Tuning a nanobody against a bacterial YtkA-like domain

The starting design is a nanobody that lays its CDR3 loop along a strand of the target, a bacterial YtkA-like domain-containing protein. All structures and effects on binding here come from computation, not measurement.

Target: MALKITPKSSLDNMVKGEEVAYKLNLNPELDGNTVDTHTFKIYDDSDTDVTADFGGDSSESEGYITFGVKAHDTGVYALRFWVTCNELLPDGVTPYEFTAVMRVTIK

Starting design: QVQLQESGGGLVQPGGSLRLSCAASGSRFRIDRMGWYRQAPGKQREQVATITDGGSTDYADSVKGRFTISRDNAKNTVYLQMNSLKPEDTAVYYCNAQRYASSYITFESWGQGTQVTVSS

Backbone model:
Amino acid sequence: MALKITPKSSLDNMVKGEEVAYKLNLNPELDGNTVDTHTFKIYDDSDTDVTADFGGDSSESEGYITFGVKAHDTGVYALRFWVTCNELLPDGVTPYEFTAVMRVTIK
Amino acid sequence: QVQLQESGGGLVQPGGSLRLSCAASGSRFRIDRMGWYRQAPGKQREQVATITDGGSTDYADSVKGRFTISRDNAKNTVYLQMNSLKPEDTAVYYCNAQRYASSYITFESWGQGTQVTVSS
């Protein structure tokens, strides 16, 4: 049983050896909140963190994350973005946070 | 923005029962899947049970026959009935909610967790 949640469809079908930059729009989920920090990780279908080989740079501006993917090997991969926001939960101490998940297929 | 509030954790003797609840608020969108995950000290977080808005369920093998997940879509609330509890069920239990923003993007939110301790 896979322990990770995945989207219904993959982004693009990348070709092994490609390096592609993408842009993720977080603003619909942010709903007026702003990003404090984010973490970008890539996982294979066994839930192994493969970011060291597959991950490019990532940066956030105005609710958009621009990130790179290096098509190091074939397979289906999950792209996970852990996002911490500047506004706090009602407890007054815990930042609001969420995860965005995308999928990419490398052939 | 989805906010999740867990309740129902606590200390219970082996063989006992607990019922966890998790209410979701603040969502402008339908919550497609809700569920429970748990993390024991020194272990990775693992799925316990999930349920879709259509009622389809999925359980970890270790809890099948002992735990039952259910959902009240009108209240955006998910429940976990835990029977025949064992010491190995001791963990922090986290509520999880997923929204399919598009075919390509899923947003997920986590609760802060509720402690379940099974010991004599």

Numbering runs sequentially along each chain, without an antibody scheme. In CDR3, binder Thr106 and Glu108 pair backbones with target Val101 and Thr99, while binder Ile105 and Phe107 rest on largely hydrophobic surface. Binder Arg28 and Arg99 form salt bridges with target Asp31 and Glu29, and the nanobody's N-terminus reaches target Asn33 and Tyr96.

Each variant alters the binder and is compared with the working design, which changes only when a variant is predicted to beat it.

1. Binder Glu108 touches target Ile5 and Thr99, pairing backbones with the latter. Does p.Glu108Gln improve complementarity at the interface? Prediction: no, binding worsens. The model cannot place this variant reliably. Glutamine keeps the size and drops the charge, but the original contacts do not explain why that matters.

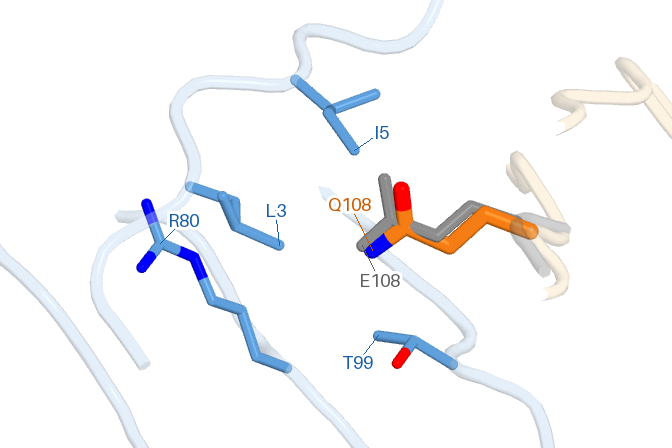
p.Glu108Gln near target Ile5, Arg80 and Thr99, with the old side chain gray, the new one orange and target residues blue. Here and below, any dashes link polar atoms that lie close in one sampled model; the text counts only contacts that most of the models share.

2. In CDR3, Ser103 makes backbone hydrogen bonds with target Lys8 and Ser9, and Tyr104 lies against target Ser9, Ser10 and Leu11. Are p.Ser103Ala and p.Tyr104Leu expected to increase affinity? Prediction: no, a decrease is expected. The binding geometry becomes uncertain. Leucine may suit this partly polar loop poorly, though either substitution could be responsible.

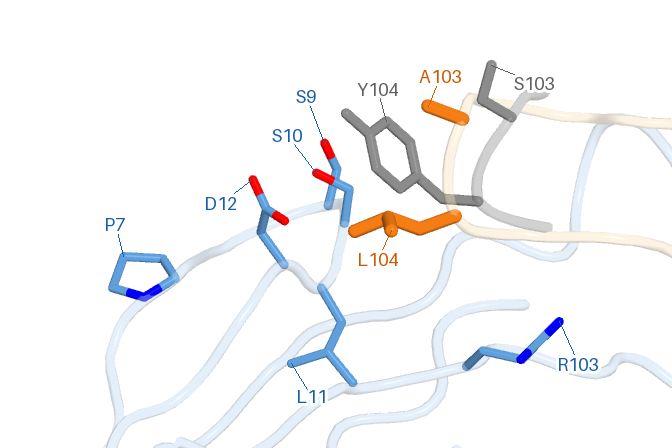
p.Ser103Ala and p.Tyr104Leu beside target Ser9, Ser10 and Leu11.

3. Binder Asp58, in CDR2, has no lasting target contact. Phe107 meets target Leu26, Glu29, Phe98 and Ala100, and Glu108 meets target Ile5 and Thr99. Would p.Asp58Asn, p.Phe107Ile and p.Glu108Ser be a step backward? Prediction: yes, binding worsens. No dependable arrangement emerges. Isoleucine may fill the ring's space poorly, but the three effects cannot be separated.

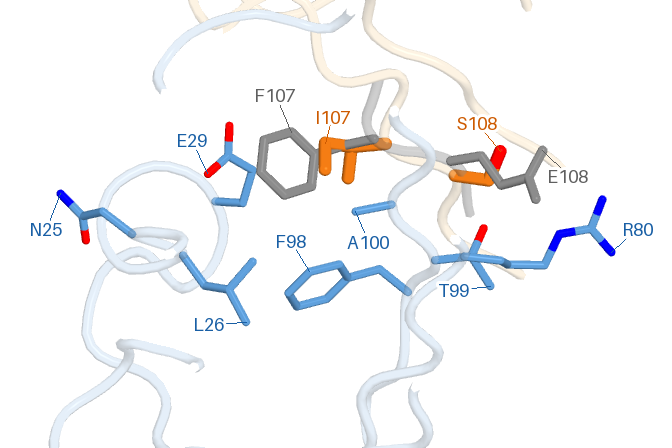
p.Phe107Ile and p.Glu108Ser among target Leu26, Glu29, Phe98, Thr99 and Ala100.

4. Binder Tyr104 covers the target loop from Ser9 to Leu11. What would you expect from p.Tyr104Asp alone? Prediction: weaker binding, most likely. The complex is no longer modelled with confidence. Aspartate is short and negatively charged, so it probably cannot cover the surface that tyrosine does.

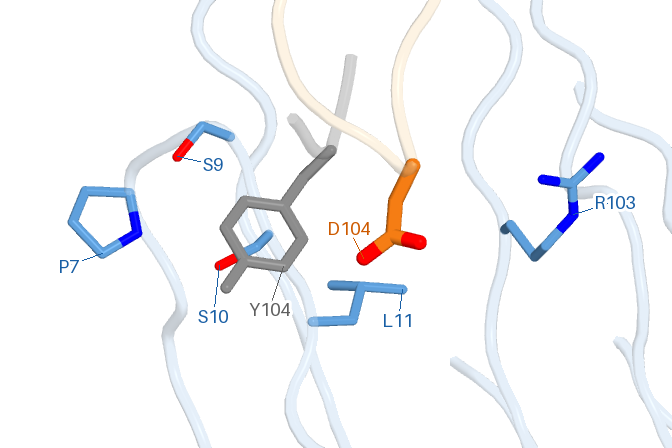
p.Tyr104Asp near target Ser9, Ser10, Leu11 and Arg103.

5. In CDR3, Ile105 nestles against target Leu24 and Met102. Does p.Ile105Leu weaken or strengthen binding? Prediction: it strengthens binding, and this variant becomes the working design. Leucine keeps both partners. Binder Gln3 gains target Leu89, while binder Tyr100 and Tyr104 release target Lys8 and Ser10, respectively. Moving the side chain's branch outward plausibly gives a better fit to this hydrophobic patch.

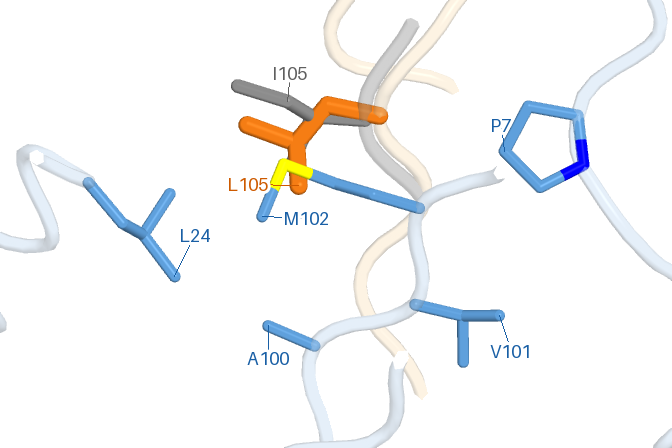
p.Ile105Leu beside target Leu24, Ala100 and Met102.

6. Binder Leu105 now occupies that patch on target Leu24 and Met102. Does p.Leu105Arg improve complementarity? Prediction: no, binding worsens sharply. The variant finds no convincing placement. The likely cause is a long, charged side chain forced against nonpolar neighbours that cannot compensate for the water it loses.

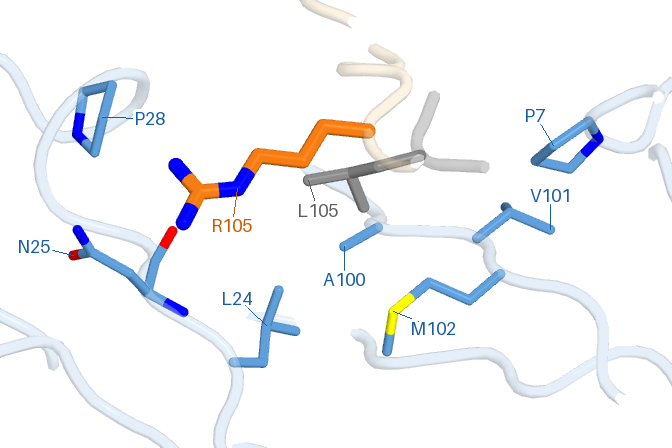
p.Leu105Arg overlaid on the working design's pose, near target Pro7, Leu24 and Met102.

7. In the working design, CDR1's Arg33 touches target Ile5, Thr106 pairs with target Val101, and Phe107 contacts target Leu26, Glu29, Phe98 and Ala100. Are p.Arg33His, p.Thr106Arg and p.Phe107Gln expected to increase affinity? Prediction: no, a large decrease is expected. The docking is too uncertain to read. Trading the aromatic ring for a polar amide is a plausible cause, though it is not isolated.

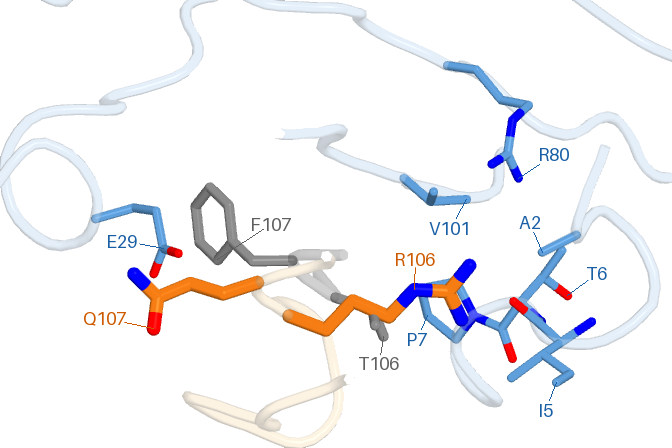
p.Thr106Arg and p.Phe107Gln overlaid on the working design's pose, near target Ile5, Pro7, Glu29 and Val101.

8. Binder Tyr104 currently leans on target Leu11. Would p.Tyr104Arg be a step backward? Prediction: no, more like standing still, so tyrosine stays. Arginine hydrogen-bonds to target Asn13 and pairs backbones with target Arg103. Meanwhile, binder Ser103 loses its bonds to target Lys8 and Ser9, and binder Gln98 leaves target Ile5. The long side chain seems to find new partners that roughly offset the losses.

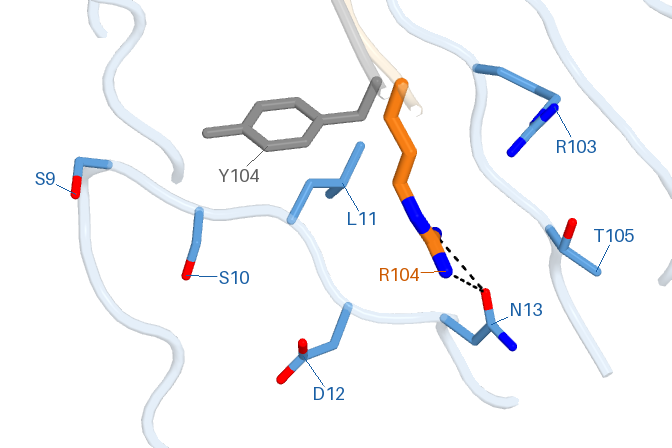
p.Tyr104Arg near target Leu11, Asn13 and Arg103.

9. In CDR3, Ser109 only grazes target Phe98. What would you expect from p.Ser109Gly? Prediction: probably weaker binding. Glycine makes no lasting contact. Binder Gln98 shifts from target Ile5 to Thr6, and binder Tyr100 regains target Lys8. These small changes explain little, but glycine's flexibility may loosen the end of the paired strand.

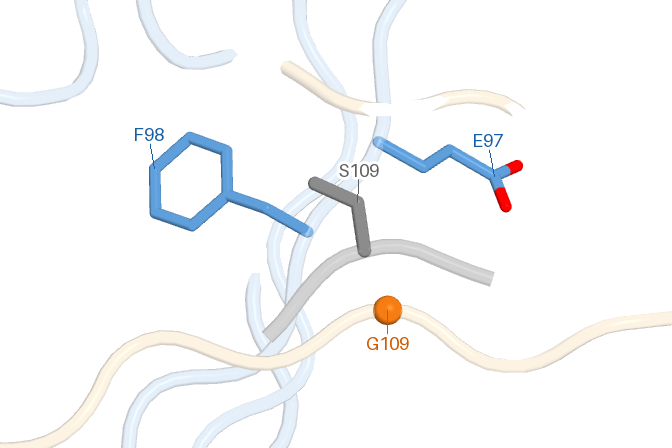
p.Ser109Gly beside target Glu97 and Phe98.

10. Binder Arg28, in CDR1, forms a salt bridge with target Asp31, while Phe107 sits among target Leu26, Glu29, Phe98 and Ala100. Do p.Arg28Gln and p.Phe107Asn weaken or strengthen binding? Prediction: they weaken it greatly. The model settles on no trustworthy complex. A charge pair and an aromatic ring disappear together, and either loss could matter.

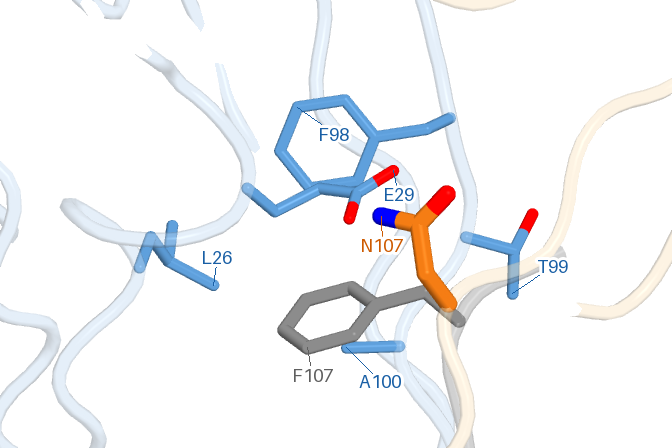
p.Phe107Asn overlaid on the working design's pose, among target Leu26, Glu29, Phe98 and Ala100.

11. Binder Asn96, at the base of CDR3, has no regular target partner. Glu108 now forms a salt bridge with target Arg80, touches target Val101 and pairs with target Thr99. Do p.Asn96Tyr and p.Glu108Arg improve complementarity? Prediction: yes, binding improves, and both enter the working design. Arg108 keeps only the backbone pairing, and the new tyrosine makes no steady target contact. Binder Gln1 gains hydrogen bonds to target Asp31 and Asn33, while binder Gln3 and Gln98 lose target Leu89 and Ile5. These contacts do not explain the gain or assign it to either substitution.

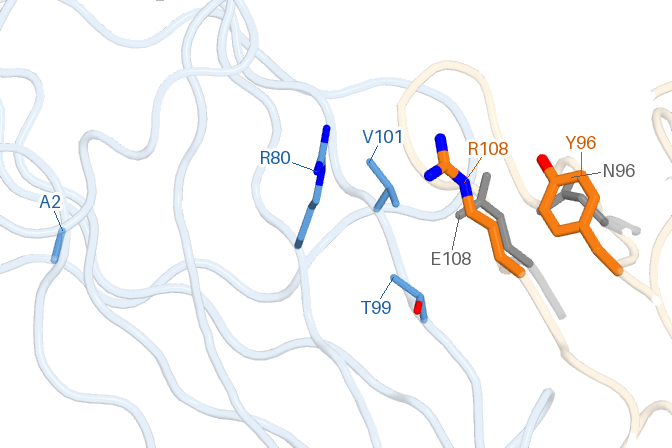
p.Asn96Tyr and p.Glu108Arg, with target Arg80, Thr99 and Val101.

12. In CDR3, Arg99 forms a salt bridge with target Glu29, and Arg108 pairs with target Thr99. Are p.Arg99Trp and p.Arg108Asp expected to increase affinity? Prediction: no, a steep decrease is expected. The binder's position becomes unclear. Bulky tryptophan cannot replace the charge pair, and aspartate tends to disfavor strands, so both may contribute.

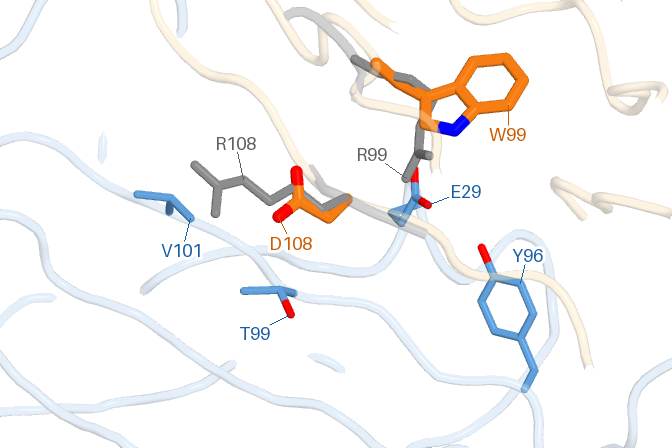
p.Arg99Trp and p.Arg108Asp overlaid on the working design's pose, near target Glu29, Tyr96 and Thr99.

13. Binder Ser103 now hydrogen-bonds with target Ser9 and Arg103. Would p.Ser103Pro be a step backward? Prediction: no, a step forward, and proline joins the working design. It holds no steady target contact here, although binder Ser109 settles against target Phe98. Proline restricts the backbone, so it may help by holding CDR3 in a suitable shape.

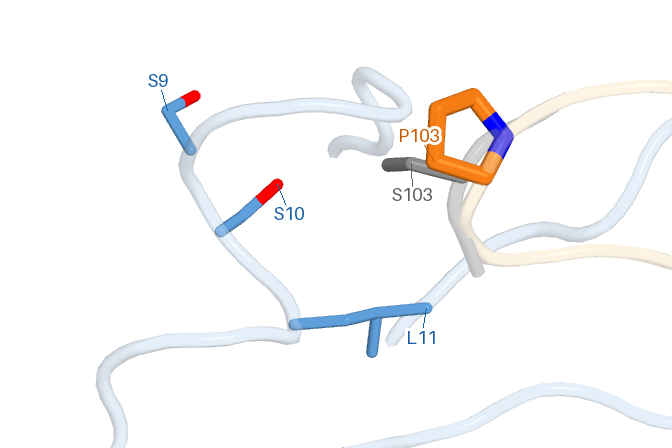
p.Ser103Pro beside target Ser9, Ser10 and Leu11.

14. Binder Phe29, in CDR1, rests against target Pro28 and Glu29. Binder Arg99 bonds with target Glu29 and Tyr96, and Ser102 brushes target Pro7. What would you expect from p.Phe29Tyr, p.Arg99Gln and p.Ser102Thr? Prediction: much weaker binding, in all likelihood. No reliable binding mode appears. As in variant 12, the salt bridge to target Glu29 is removed, which suggests its importance without isolating it.

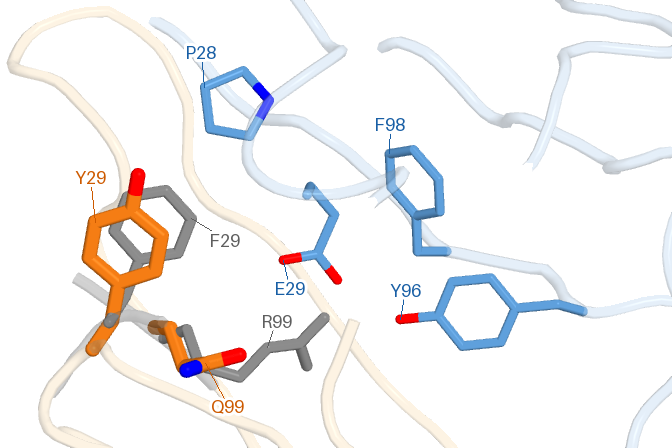
p.Phe29Tyr and p.Arg99Gln overlaid on the working design's pose, near target Pro28, Glu29 and Tyr96.

15. Binder Tyr104 now touches target Pro7 and pairs backbones with target Arg103, while Thr106 pairs with target Val101. Do p.Tyr104Gln and p.Thr106Ser weaken or strengthen binding? Prediction: they weaken it. Both backbone pairings survive, and glutamine touches target Ser10 and hydrogen-bonds to the backbones of target Leu11 and Arg103. However, binder Arg28, Arg108 and Ser109 lose target Pro28, Val101 and Phe98, respectively. Giving up the ring or threonine's strand-favoring branch may loosen the fit.

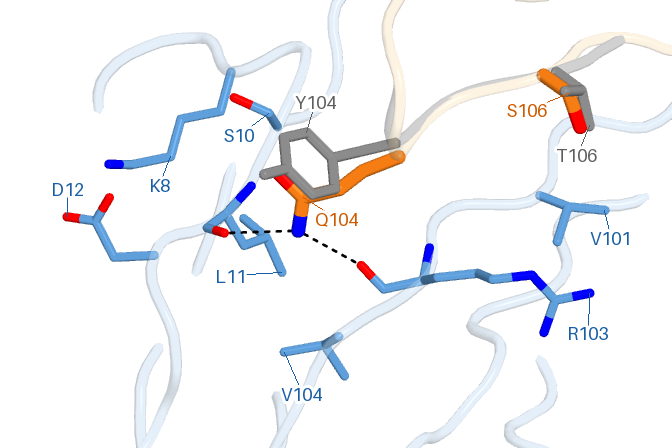
p.Tyr104Gln and p.Thr106Ser near target Ser10, Leu11, Val101 and Arg103.

16. In CDR1, Asp32 and Arg33 currently have no steady target contacts, while CDR3's Arg108 pairs with target Thr99 and touches target Val101. Do p.Asp32Asn, p.Arg33Val and p.Arg108Glu improve complementarity? Prediction: yes, binding improves, and all three are kept. Glu108 retains those contacts and restores the salt bridge with target Arg80, while Asn32 and Val33 stay disengaged. Binder Pro103 gains backbone bonds with target Lys8 and Ser9, and binder Arg28 shifts from target Pro28 toward Asp31. Binder Gln1 and Tyr104 lose backbone bonds to target Asp31 and Arg103. The restored charge pair is a plausible contributor, but the CDR1 substitutions may also help.

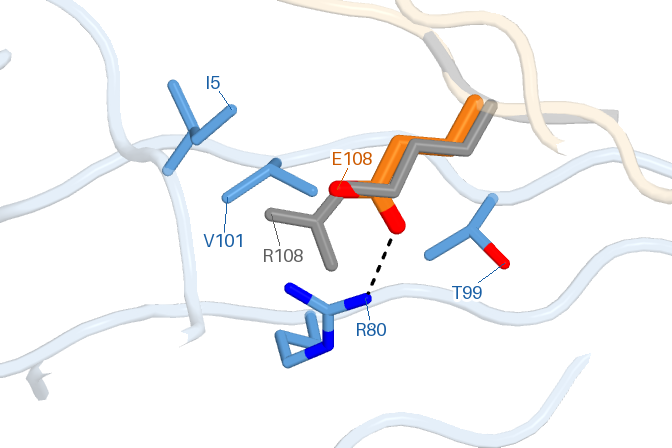
p.Arg108Glu near target Ile5, Arg80, Thr99 and Val101.

Variant 16 is the best design overall, with a confidently modelled interface and far better predicted binding than the start. It carries p.Asp32Asn, p.Arg33Val, p.Asn96Tyr, p.Ser103Pro and p.Ile105Leu, with position 108 back at glutamate.

Final design: QVQLQESGGGLVQPGGSLRLSCAASGSRFRINVMGWYRQAPGKQREQVATITDGGSTDYADSVKGRFTISRDNAKNTVYLQMNSLKPEDTAVYYCYAQRYASPYLTFESWGQGTQVTVSS

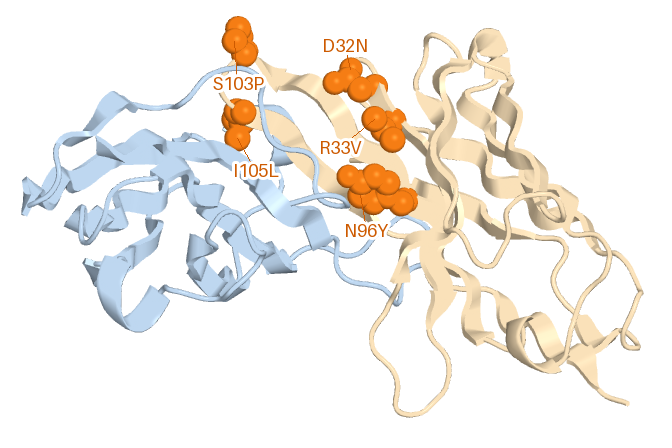
The final complex, with the target pale blue, the binder pale orange and side chains that differ from the start as orange spheres.

The predictions favor a CDR3 that pairs with target Thr99 and Val101 through binder positions 108 and 106, preceded by proline at 103. They favor leucine at 105 against target Leu24 and Met102, and phenylalanine at 107 against target Phe98 and Ala100. Around this core, they support keeping binder Arg28 and Arg99 opposite target Asp31 and Glu29. The evidence for Phe107 and both arginines comes only from combined substitutions. Glutamate at 108 complements target Arg80, although arginine also appears there in an improved variant. Position 104 accepts tyrosine or arginine.

The predictions argue most directly against arginine at 105, aspartate at 104, glutamine at 108 and glycine at 109.